# Lecture notes: an antibody Fv against a DUF3781 domain-containing protein

The target is a DUF3781 domain-containing protein from Bacteroidota.

Target sequence: METFDNEGVKHNWYKLTSSEYEGEKYKSEILDKICYSDLVYGRINKKLNQQLSKDQIEEMIITIIKETDSSGFNKKGKNIYITNNCRNVRLTINSYTNRIITADKLNNEQQTVNNVNMKQAK

Starting design, an antibody Fv with each chain numbered sequentially from 1: VH: QVQLQQSGAELVKPGASVKLSCKASGYFSLFPIIQWVKQRPGQGLEWIGEILRYSGKSNYNQKFKGKATLTVDTSSSTAYMQLSSLTSEDSAVYYCANVVFRLGYWGQGTTLTVSS VL: DVVMTQTPLSLPVSLGDQASISCRSSQSNKRLAFHYRKHWYLQKPGQSPKLLIYKIPNRHSGVPDRFSGSGSGTDFTLKISRVEAEDLGVYFCSQYRAISVTFGGGTKLEIK

The two are predicted to dock like this:
């Protein structure tokens, strides 16, 4: 089965697992439509133990989404969870509004390997 | 805060390859994205692609797949763009930049001239 | 395939005039995040482009308040309330979508 993206590029969807196919769809839509409430920036800083500006947070979030393989995208209820083990982080996105709800560490013991705090720049 | 310093002008022959560099300094980010843009004389701006400095992953404008290859050396904070199989259509000023976010940083540009 | 149509191509003005530059996208992401996807740049002769308006209508640091950005759907506009000599150059709009960026063809603002 062949399908096309926005620019008419063919995709061979039947060669992908169901989760890989859905992950690519979610990734593209979220990158296109993600939005932020005023309150989410403080929540993300608190959850990730960071002191980033709003712009730095937005750059970090977009970078994580772009780096995360399609298999790391999982829809559960009304939310899409984006899990990136290398970054030690999971993002929670509302699937209807594409609003980021929160970000969480996966394992606190790995945070120094996978996260570089911009306030600690060398 | 981010300063993007690009390599100097290049004069090369058709059929050759060239590797342009872009060194980032002054701003250390967990997740800087370095983007590359082409501008031919008297023409507009074309987005070539981007590379994510931390992971080394890249995304390309389909038009430039096979023409441009983006890499990064994290130890020197330097991004590279290799252009292959050069023709006169590749003569342009090439910028490294961040054009997606409000940061708005652009290198000074590298002029590439492809001439026999 | 997104095409950004920017008008006019050349905009001659007298100093102190108002100026208006339009950009139209062939495809729209107007459903969500319109303001997060649209930017304006100024390129002065011999210089790199510089960010002017990001995520319409936000002005970049140091950009005078005589510059304003607005838009709806596929159409967006940059206005300069009183043109000064340092405003001369080529203006570019941009739209980003998923992982790609598209620029308008440019508008040369020049003294008539």
């Amino acid at each position: 089965m062949e399908t096309f993206d926005n620019e008419g590029v063919k995709h061979n969807w039947y060669k992908l697992t169901s989760s890989e196919y859905e992950g690519e769809k979610y990734k593209s839509e979220i990158l296109d439509k993600i939005c932020y409430s005023d309150l989410v920036y403080g929540r993300i800083n608190k959850k990730l133990n960071q002191q980033l500006s709003k712009d730095q947070i937005e750059e970090m979030i977009i970078t994580i989404i772009k780096e995360t393989d399609s298999s790391g995208f999982n829809k559960k209820g009304k939310n899409i969870y984006i899990t990136n083990n290398c970054r030690n982080v999971r993002l929670t996105i509302n699937s209807y509004t594409n609003r980021i709800i929160t970000a969480d560490k996966l394992n606190n013991e790995q945070q120094t390997v996978n996260n570089v705090n911009m306030k600690q720049a060398k | 805060q981010v300063q993007l310093q690009q390599s100097g002008a290049e004069l090369v022959k058709p059929g050759a390859s060239v590797k342009l560099s872009c060194k980032a300094s002054g701003y250390f980010s967990l997740f800087p994205i370095i983007q590359w843009v082409k501008q031919r004389p008297g023409q507009g701006l074309e987005w070539i692609g981007e590379i994510l400095r931390y992971s080394g992953k890249s995304n390309y404008n389909q038009k430039f797949k096979g023409k441009a290859t983006l890499t990064v050396d994290t130890s020197s904070s330097t991004a590279y763009m290799q252009l292959s199989s050069l023709t006169s259509e590749d003569s342009a000023v090439y910028y490294c930049a961040n054009v997606v976010f409000r940061l708005g940083y652009w290198g000074q540009g590298t002029t590439l001239t492809v001439s026999s | 395939d997104v095409v950004m149509t920017q008008t006019p191509l050349s905009l001659p003005v007298s100093l102190g005039d108002q100026a208006s530059i339009s950009c139209r996208s062939s495809q729209s992401n107007k459903r969500l995040a319109f303001h997060y996807r649209k930017h304006w740049y100024l390129q002065k002769p011999g210089q790199s482009p510089k960010l002017l308006i990001y995520k319409i209508p936000n002005r970049h640091s140091g950009v005078p308040d005589r510059f304003s950005g607005s838009g709806s759907g596929t159409d967006f506009t940059l206005k300069i309330s009183r043109v000064e000599a340092e405003d001369l150059g080529v203006y570019f709009c941009s739209q980003y979508r998923a992982i790609s960026v598209t620029f308008g063809g440019g508008t040369k603002l020049e003294i008539k």

All structures and outcomes in these notes were computed by models; none was measured in an experiment.

## CDR-H2 on the Thr63 to Glu67 helix

The first design combined two CDR-H2 changes, VH L52F/Y54N. Its affinity for the target was predicted to be higher than that of the starting design, by a plain margin, so it became the running best. Leu52 had packed on target Lys66 and Glu67; Phe52 covered both and reached target Thr63 as well. Tyr54 had packed on target Arg87, which Asn54 only grazed. Nearby, VH Ile33 gained packing on target Thr63. The broader aromatic surface of Phe52 probably helped, but the two changes came together and the credit cannot be divided.

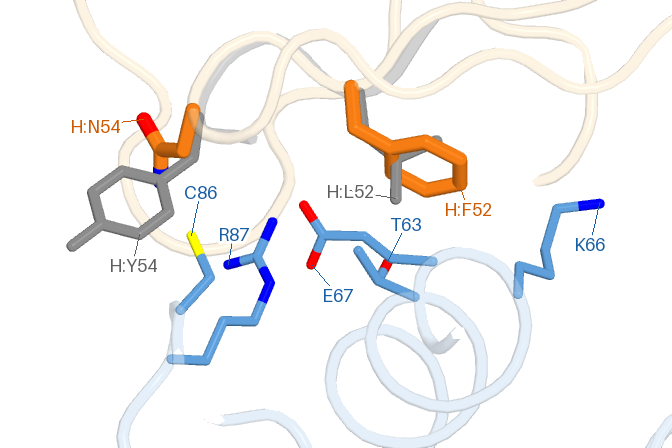
VH L52F/Y54N near target Thr63, Lys66, Glu67, Cys86 and Arg87, with the old side chains gray, the new ones orange and the target's residues blue. These views use one predicted model apiece and draw its polar contacts as dashes; the text follows the consensus of the predictions, so the two can differ.

## The light-chain loops and the tip of CDR-H3

The next design carried VL Y36T/I99L, one change in CDR-L1 and one in CDR-L3. Its predicted affinity decreased relative to the running best, which stayed in place. Tyr36 had made only slight contact with target Ile34, and Thr36 made none that held. Ile99 had formed a hydrogen bond through its backbone to target Lys66; Leu99 instead packed its side chain on target Leu31 and Lys66. Losing that bond may have cost more than the new packing returned, though the share due to Y36T is unknown.

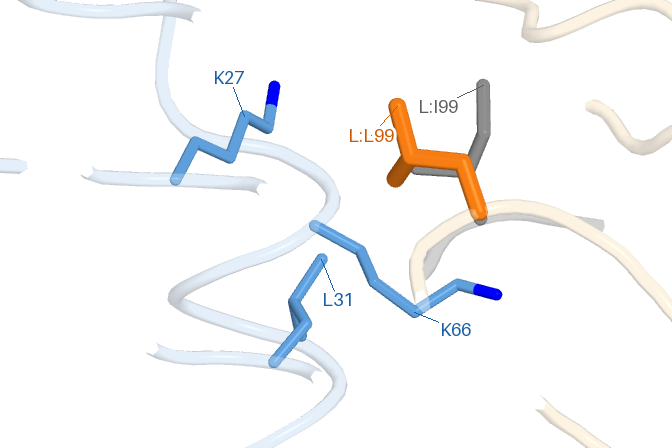
VL I99L, with target Lys27, Leu31 and Lys66.

A paired change followed in CDR-H3 and CDR-L3: VH F101Q with VL R97Y. With the running best as the baseline, the pair was predicted to lower affinity for the target by a large margin, and it was dropped. VH Phe101 had packed on target Glu59 and Ile62, whereas Gln101 only brushed Ile62. VL Arg97 had paired its positive charge with target Asp32, and Tyr97 could not. The binding pose also shifted, and a new salt bridge from VH Arg102 to target Asp55 did not make up the difference. Losing a greasy contact and a charge pair together is a plausible cause, but the design does not separate them.

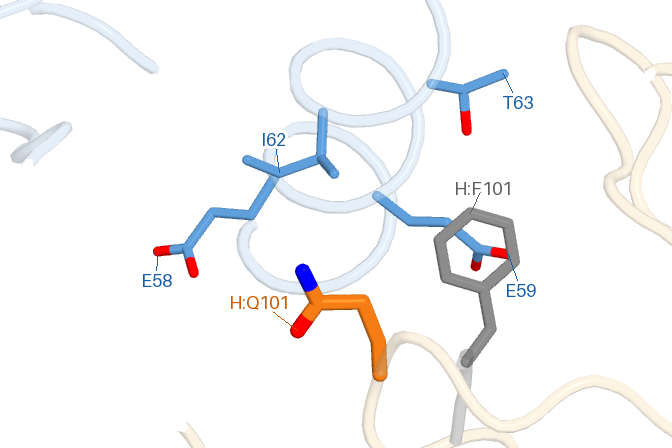
VH F101Q, with target Glu58, Glu59, Ile62 and Thr63.

VL A33T, a single change in CDR-L1, came next. The variant's affinity was predicted to be close to that of the running best, and it was not carried forward. Ala33 had lain lightly against target Asp32; Thr33 packed on target Lys33 instead. The contacts do not show why this extra packing brought no gain.

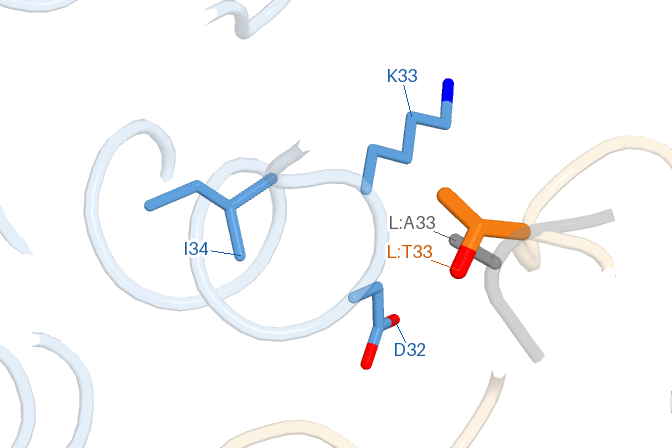
VL A33T, with target Asp32, Lys33 and Ile34.

## CDR-H2 revisited, with CDR-L1

VH F52W then tested a larger aromatic ring in CDR-H2. Predicted affinity decreased sharply relative to the running best, so Phe52 remained. Phe52 had packed on target Thr63, Lys66 and Glu67; the model could not place Trp52 with confidence, leaving no dependable contact to describe. Since Trp is also aromatic, aromaticity alone was evidently not enough, and its greater bulk may have fitted poorly.

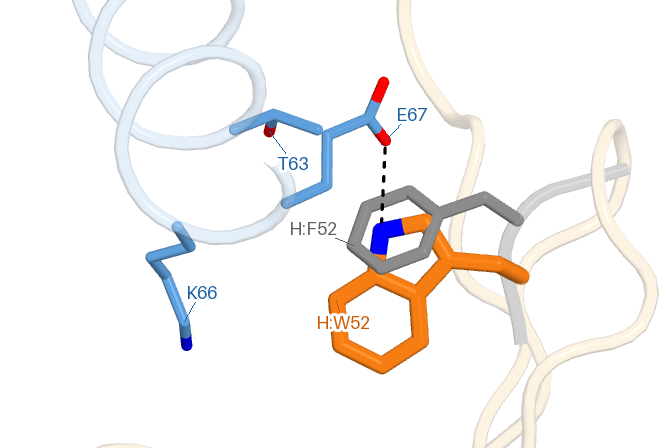
VH F52W, with target Thr63, Lys66 and Glu67.

The following design joined VH N54M in CDR-H2 to VL R31Q in CDR-L1. With the running best as the baseline, the pair was predicted to keep affinity about level, and the running best was unchanged. Met54 packed on target Cys86 and Arg87, where Asn54 had barely reached Arg87. In VL, Arg31 had sat near the like-charged target Lys33, and neutral Gln31 removed that repulsion while making little contact of its own. Both changes look helpful on paper, yet no net benefit was predicted, and the contacts do not say why.

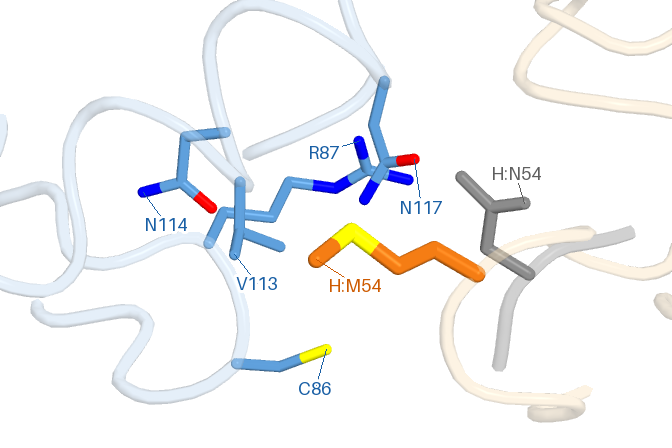
VH N54M, with target Cys86, Arg87, Val113, Asn114 and Asn117.

## CDR-H3 and its light-chain neighbors

VH F101I altered the CDR-H3 tip alone. The variant's affinity was estimated to be lower than that of the running best, and Phe101 was kept. Phe101 had packed on target Glu59 and Ile62; Ile101 only skimmed target Asp55 and Glu58. Both residues are nonpolar, so the likely loss is the size and flat surface of the ring.

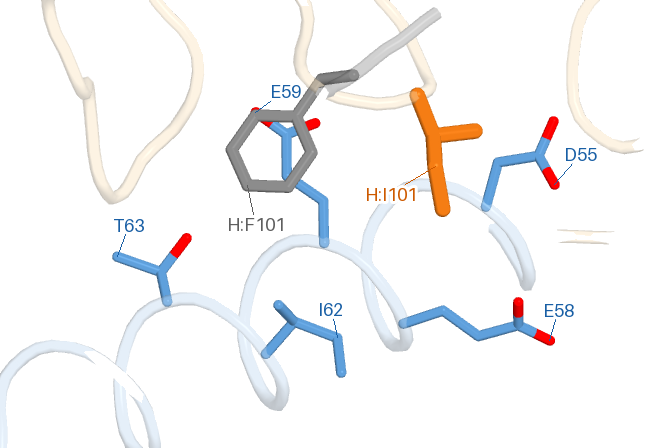
VH F101I, with target Asp55, Glu58, Glu59, Ile62 and Thr63.

VL Y96L was a single change in CDR-L3. Predicted affinity increased relative to the running best, by a plain margin, and the design carrying Leu96 became the new running best. Tyr96 had packed on target Lys66, while Leu96 touched Lys66 and target Ile62 only lightly. Direct contact therefore shrank as the prediction improved, and the listed contacts do not explain the gain.

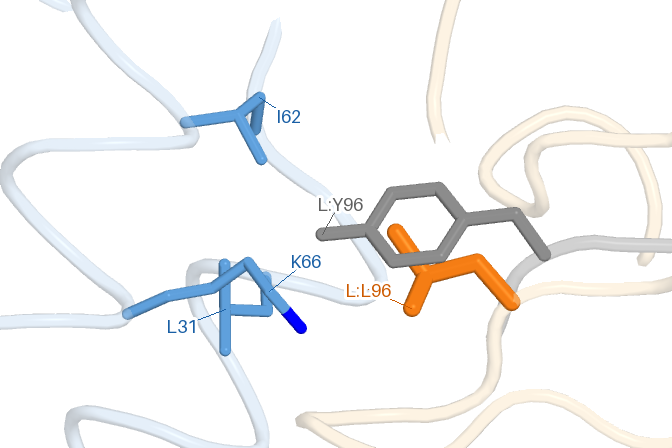
VL Y96L, with target Leu31, Ile62 and Lys66.

On this new running best, VH F101A was combined with VL R31A. The pair was predicted to lower affinity for the target, and it was set aside. Ala101 still packed on target Glu59 but lost target Ile62. VL Arg31 had packed on target Asp32 and Lys33 despite its like charge to Lys33; Ala31 made no lasting contact. The pose shifted, VH Phe31 gained packing on target Thr63, Ile64 and Arg87, and the backbone hydrogen bond from VH Arg102 to target Glu59 disappeared. Trimming two sizeable side chains probably removed useful surface, but their separate costs are unknown.

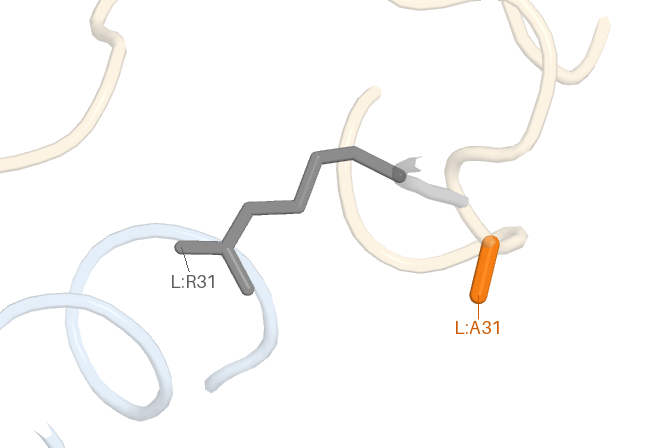
VL R31A, with no target residue close enough to be drawn.

## CDR-H1, CDR-H2 and the surrounding light-chain loops

VH I33L/F52L changed neighboring positions in CDR-H1 and CDR-H2. The variant's affinity was predicted to be far lower than that of the running best, which was retained. Ile33 had packed on target Thr63, but Leu33 made only faint contacts. Leu52 kept target Thr63 and Lys66 and lost Glu67. The pose moved, and the side-chain hydrogen bond from VH Asn59 to the backbone of target Lys66 was lost, as was the salt bridge from VL Lys55 to target Asp55. Leu52 offers less surface than Phe52, which may have contributed, though I33L is not separable here.

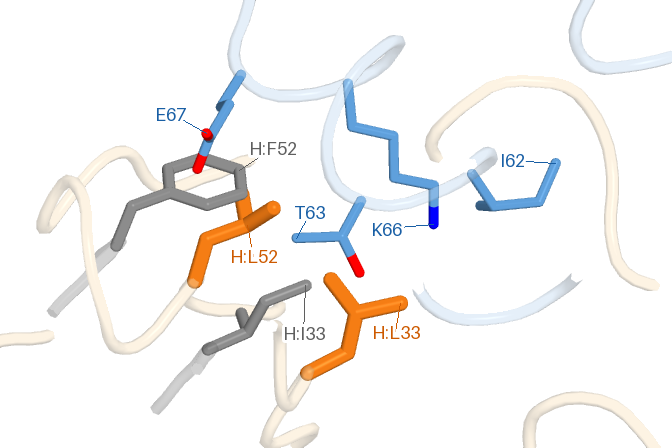
VH I33L/F52L, with target Ile62, Thr63, Lys66 and Glu67.

VL F34L was a single CDR-L1 change. Predicted affinity matched that of the running best, and the change was not adopted. Phe34 had made no steady contact with the target; Leu34 packed on target Lys33, and the pose shifted somewhat. Packing against this lysine again brought no predicted gain, and the contacts leave the reason open.

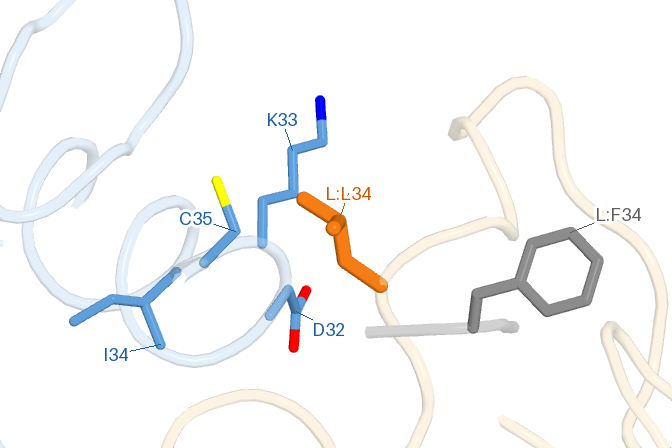
VL F34L, with target Asp32, Lys33, Ile34 and Cys35.

VH F52Q was then paired with VL K55R in CDR-L2. With the running best as the baseline, the pair was predicted to lower affinity greatly, and it was rejected. Phe52 had its usual packing on target Thr63, Lys66 and Glu67, and VL Lys55 had formed salt bridges with target Asp55 and Glu58. Neither replacement could be placed confidently. Arg keeps the positive charge, so the polar Gln52 is the easier loss to rationalize, but the pair does not prove it.

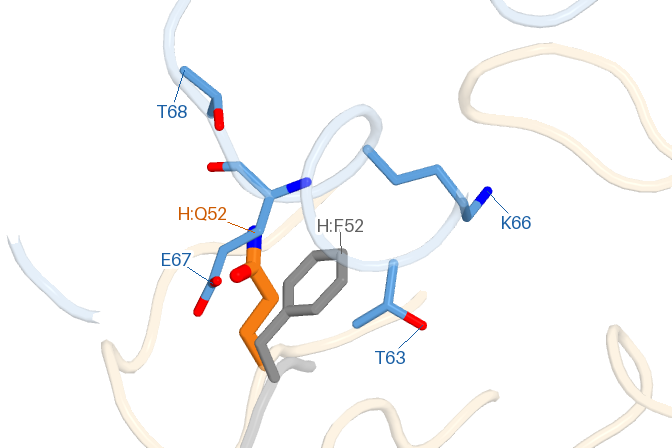
VH F52Q, with target Thr63, Lys66, Glu67 and Thr68.

VH K57S in CDR-H2 was joined by VL H35L in CDR-L1. The variant's affinity was estimated to be far lower than that of the running best, so neither change was kept. VH Lys57 had formed a salt bridge with target Asp69; uncharged Ser57 could not, and it only grazed target Glu67. Neither His35 nor Leu35 in VL held a steady target contact. The lost charge pair is the most visible likely cause, although H35L may have had an indirect effect.

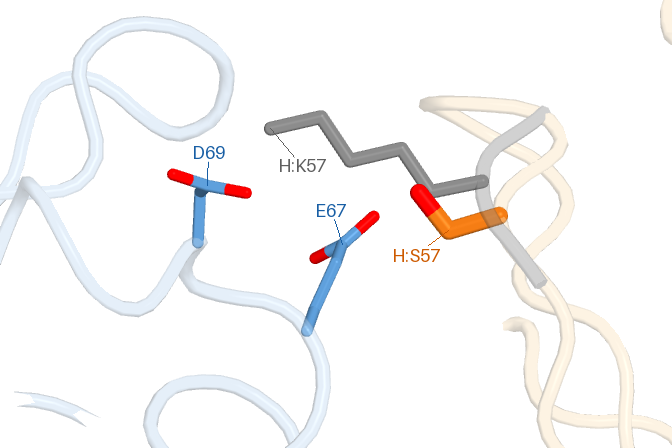
VH K57S, with target Glu67 and Asp69.

## CDR-L3 beside Asp32, and the heavy-chain core

VL H35L/A98Q placed changes in CDR-L1 and CDR-L3. Predicted affinity decreased relative to the running best, which carried on. Position 98 kept its packing on target Ser28 and its backbone hydrogen bond to target Asp32, and position 35 again made no steady contact. The pose shifted, however: VH Asn54 lost its packing on target Arg87, and VH Arg102 lost its backbone bond to target Glu59. The larger Gln98 may have disturbed the fit, but H35L could equally be involved.

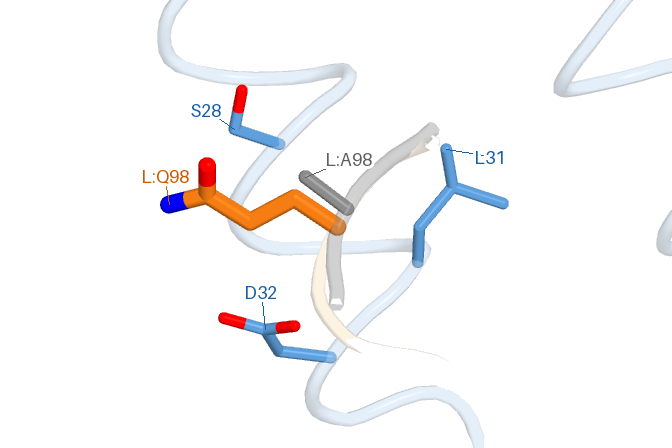
VL A98Q, with target Ser28, Leu31 and Asp32.

VL N29S/R97Q again paired CDR-L1 with CDR-L3. The two changes together were predicted to lower affinity for the target, and they were not carried forward. Position 29 made no steady contact before or after, and both Arg97 and Gln97 lay only lightly against target Asp32. The pose shifted, with VH Phe31 gaining packing on target Thr63 and Ile64. Removing a positive charge near an aspartate may have hurt, which would also fit the earlier R97Y result.

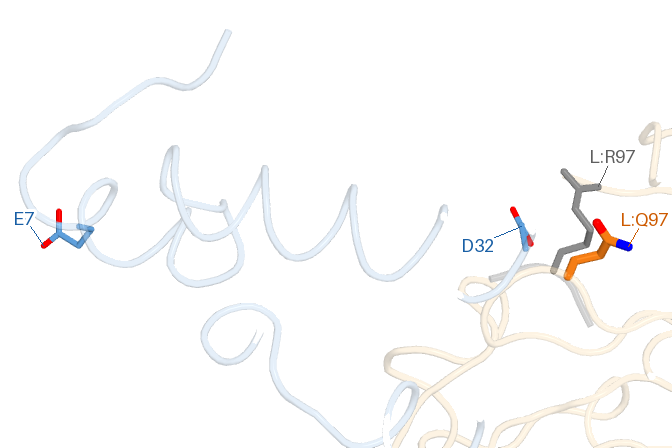
VL R97Q, with target Glu7 and Asp32.

VH F52V/F101I reduced two aromatic positions at once. The variant's affinity was predicted to be far lower than that of the running best, and both phenylalanines stayed. Val52 packed only on target Glu67, and Ile101 only on target Glu59. The pose shifted, hydrogen bonds from VH Ser55 to target Glu67 and from VH Asn59 to the backbone of target Lys66 were lost, and VH Lys57 came near the like-charged target Lys27. Loss of aromatic surface at both sites is a reasonable explanation.

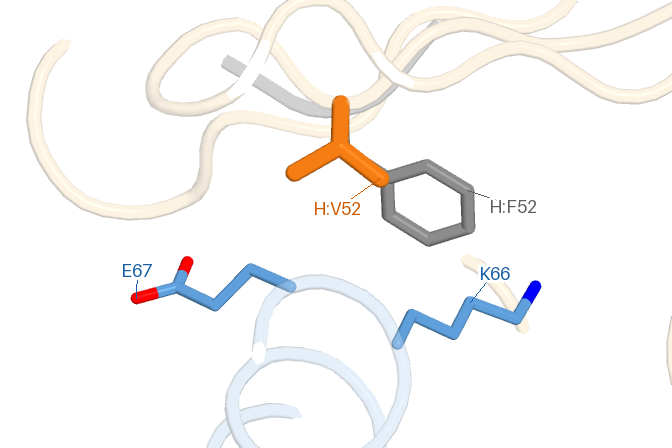
VH F52V, with target Lys66 and Glu67.

## The overall best and what this target wants

The overall best design was the starting Fv with VH L52F/Y54N and VL Y96L, predicted to bind far better than the start.

Final design: VH: QVQLQQSGAELVKPGASVKLSCKASGYFSLFPIIQWVKQRPGQGLEWIGEIFRNSGKSNYNQKFKGKATLTVDTSSSTAYMQLSSLTSEDSAVYYCANVVFRLGYWGQGTTLTVSS VL: DVVMTQTPLSLPVSLGDQASISCRSSQSNKRLAFHYRKHWYLQKPGQSPKLLIYKIPNRHSGVPDRFSGSGSGTDFTLKISRVEAEDLGVYFCSQLRAISVTFGGGTKLEIK

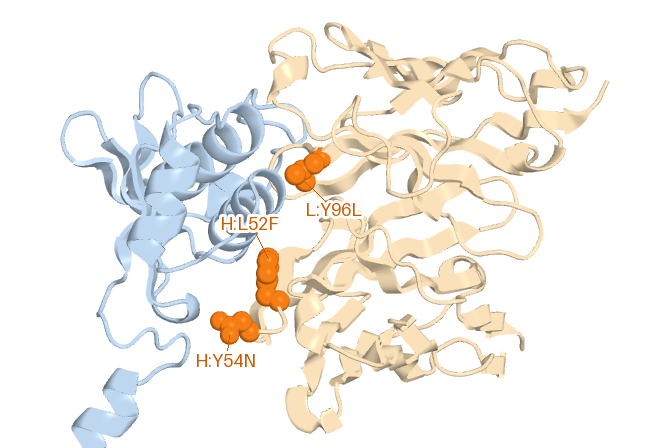
The whole final complex, with the target pale blue, the binder pale orange and the side chains that differ from the start shown as orange spheres.

The predictions favor a heavy chain that lays aromatic surface on the target's helices. At VH 52 they favor Phe, over target Thr63, Lys66 and Glu67. Trp was predicted to be much worse on its own, and Leu, Gln and Val fared badly in combinations. At VH 101 they also favor Phe, against target Glu59 and Ile62: Ile was worse alone, and Gln and Ala were worse alongside other changes.

Charge should complement the target. The predictions favor keeping Lys at VH 57 for target Asp69 and Arg at VL 97 near target Asp32, though both were tested only in pairs. VL Lys55 faces target Asp55 and Glu58, and VH Glu50 faces target Lys66; the first was tested only alongside a change at VH 52, and the second never.

In CDR-L3, Leu is favored over Tyr at VL 96 for reasons the contacts do not reveal, and Ile99 and Ala98 are the safer choices, with some doubt because their replacements came in pairs. VL 33 and 34 appear tolerant, and VH 54 accepted Met when paired with VL R31Q. What the predictions advise against is shrinking or making polar the two VH phenylalanines, enlarging Phe52 to Trp, giving up positive charge opposite the target's acids, and assuming that added contact alone will raise the predicted affinity.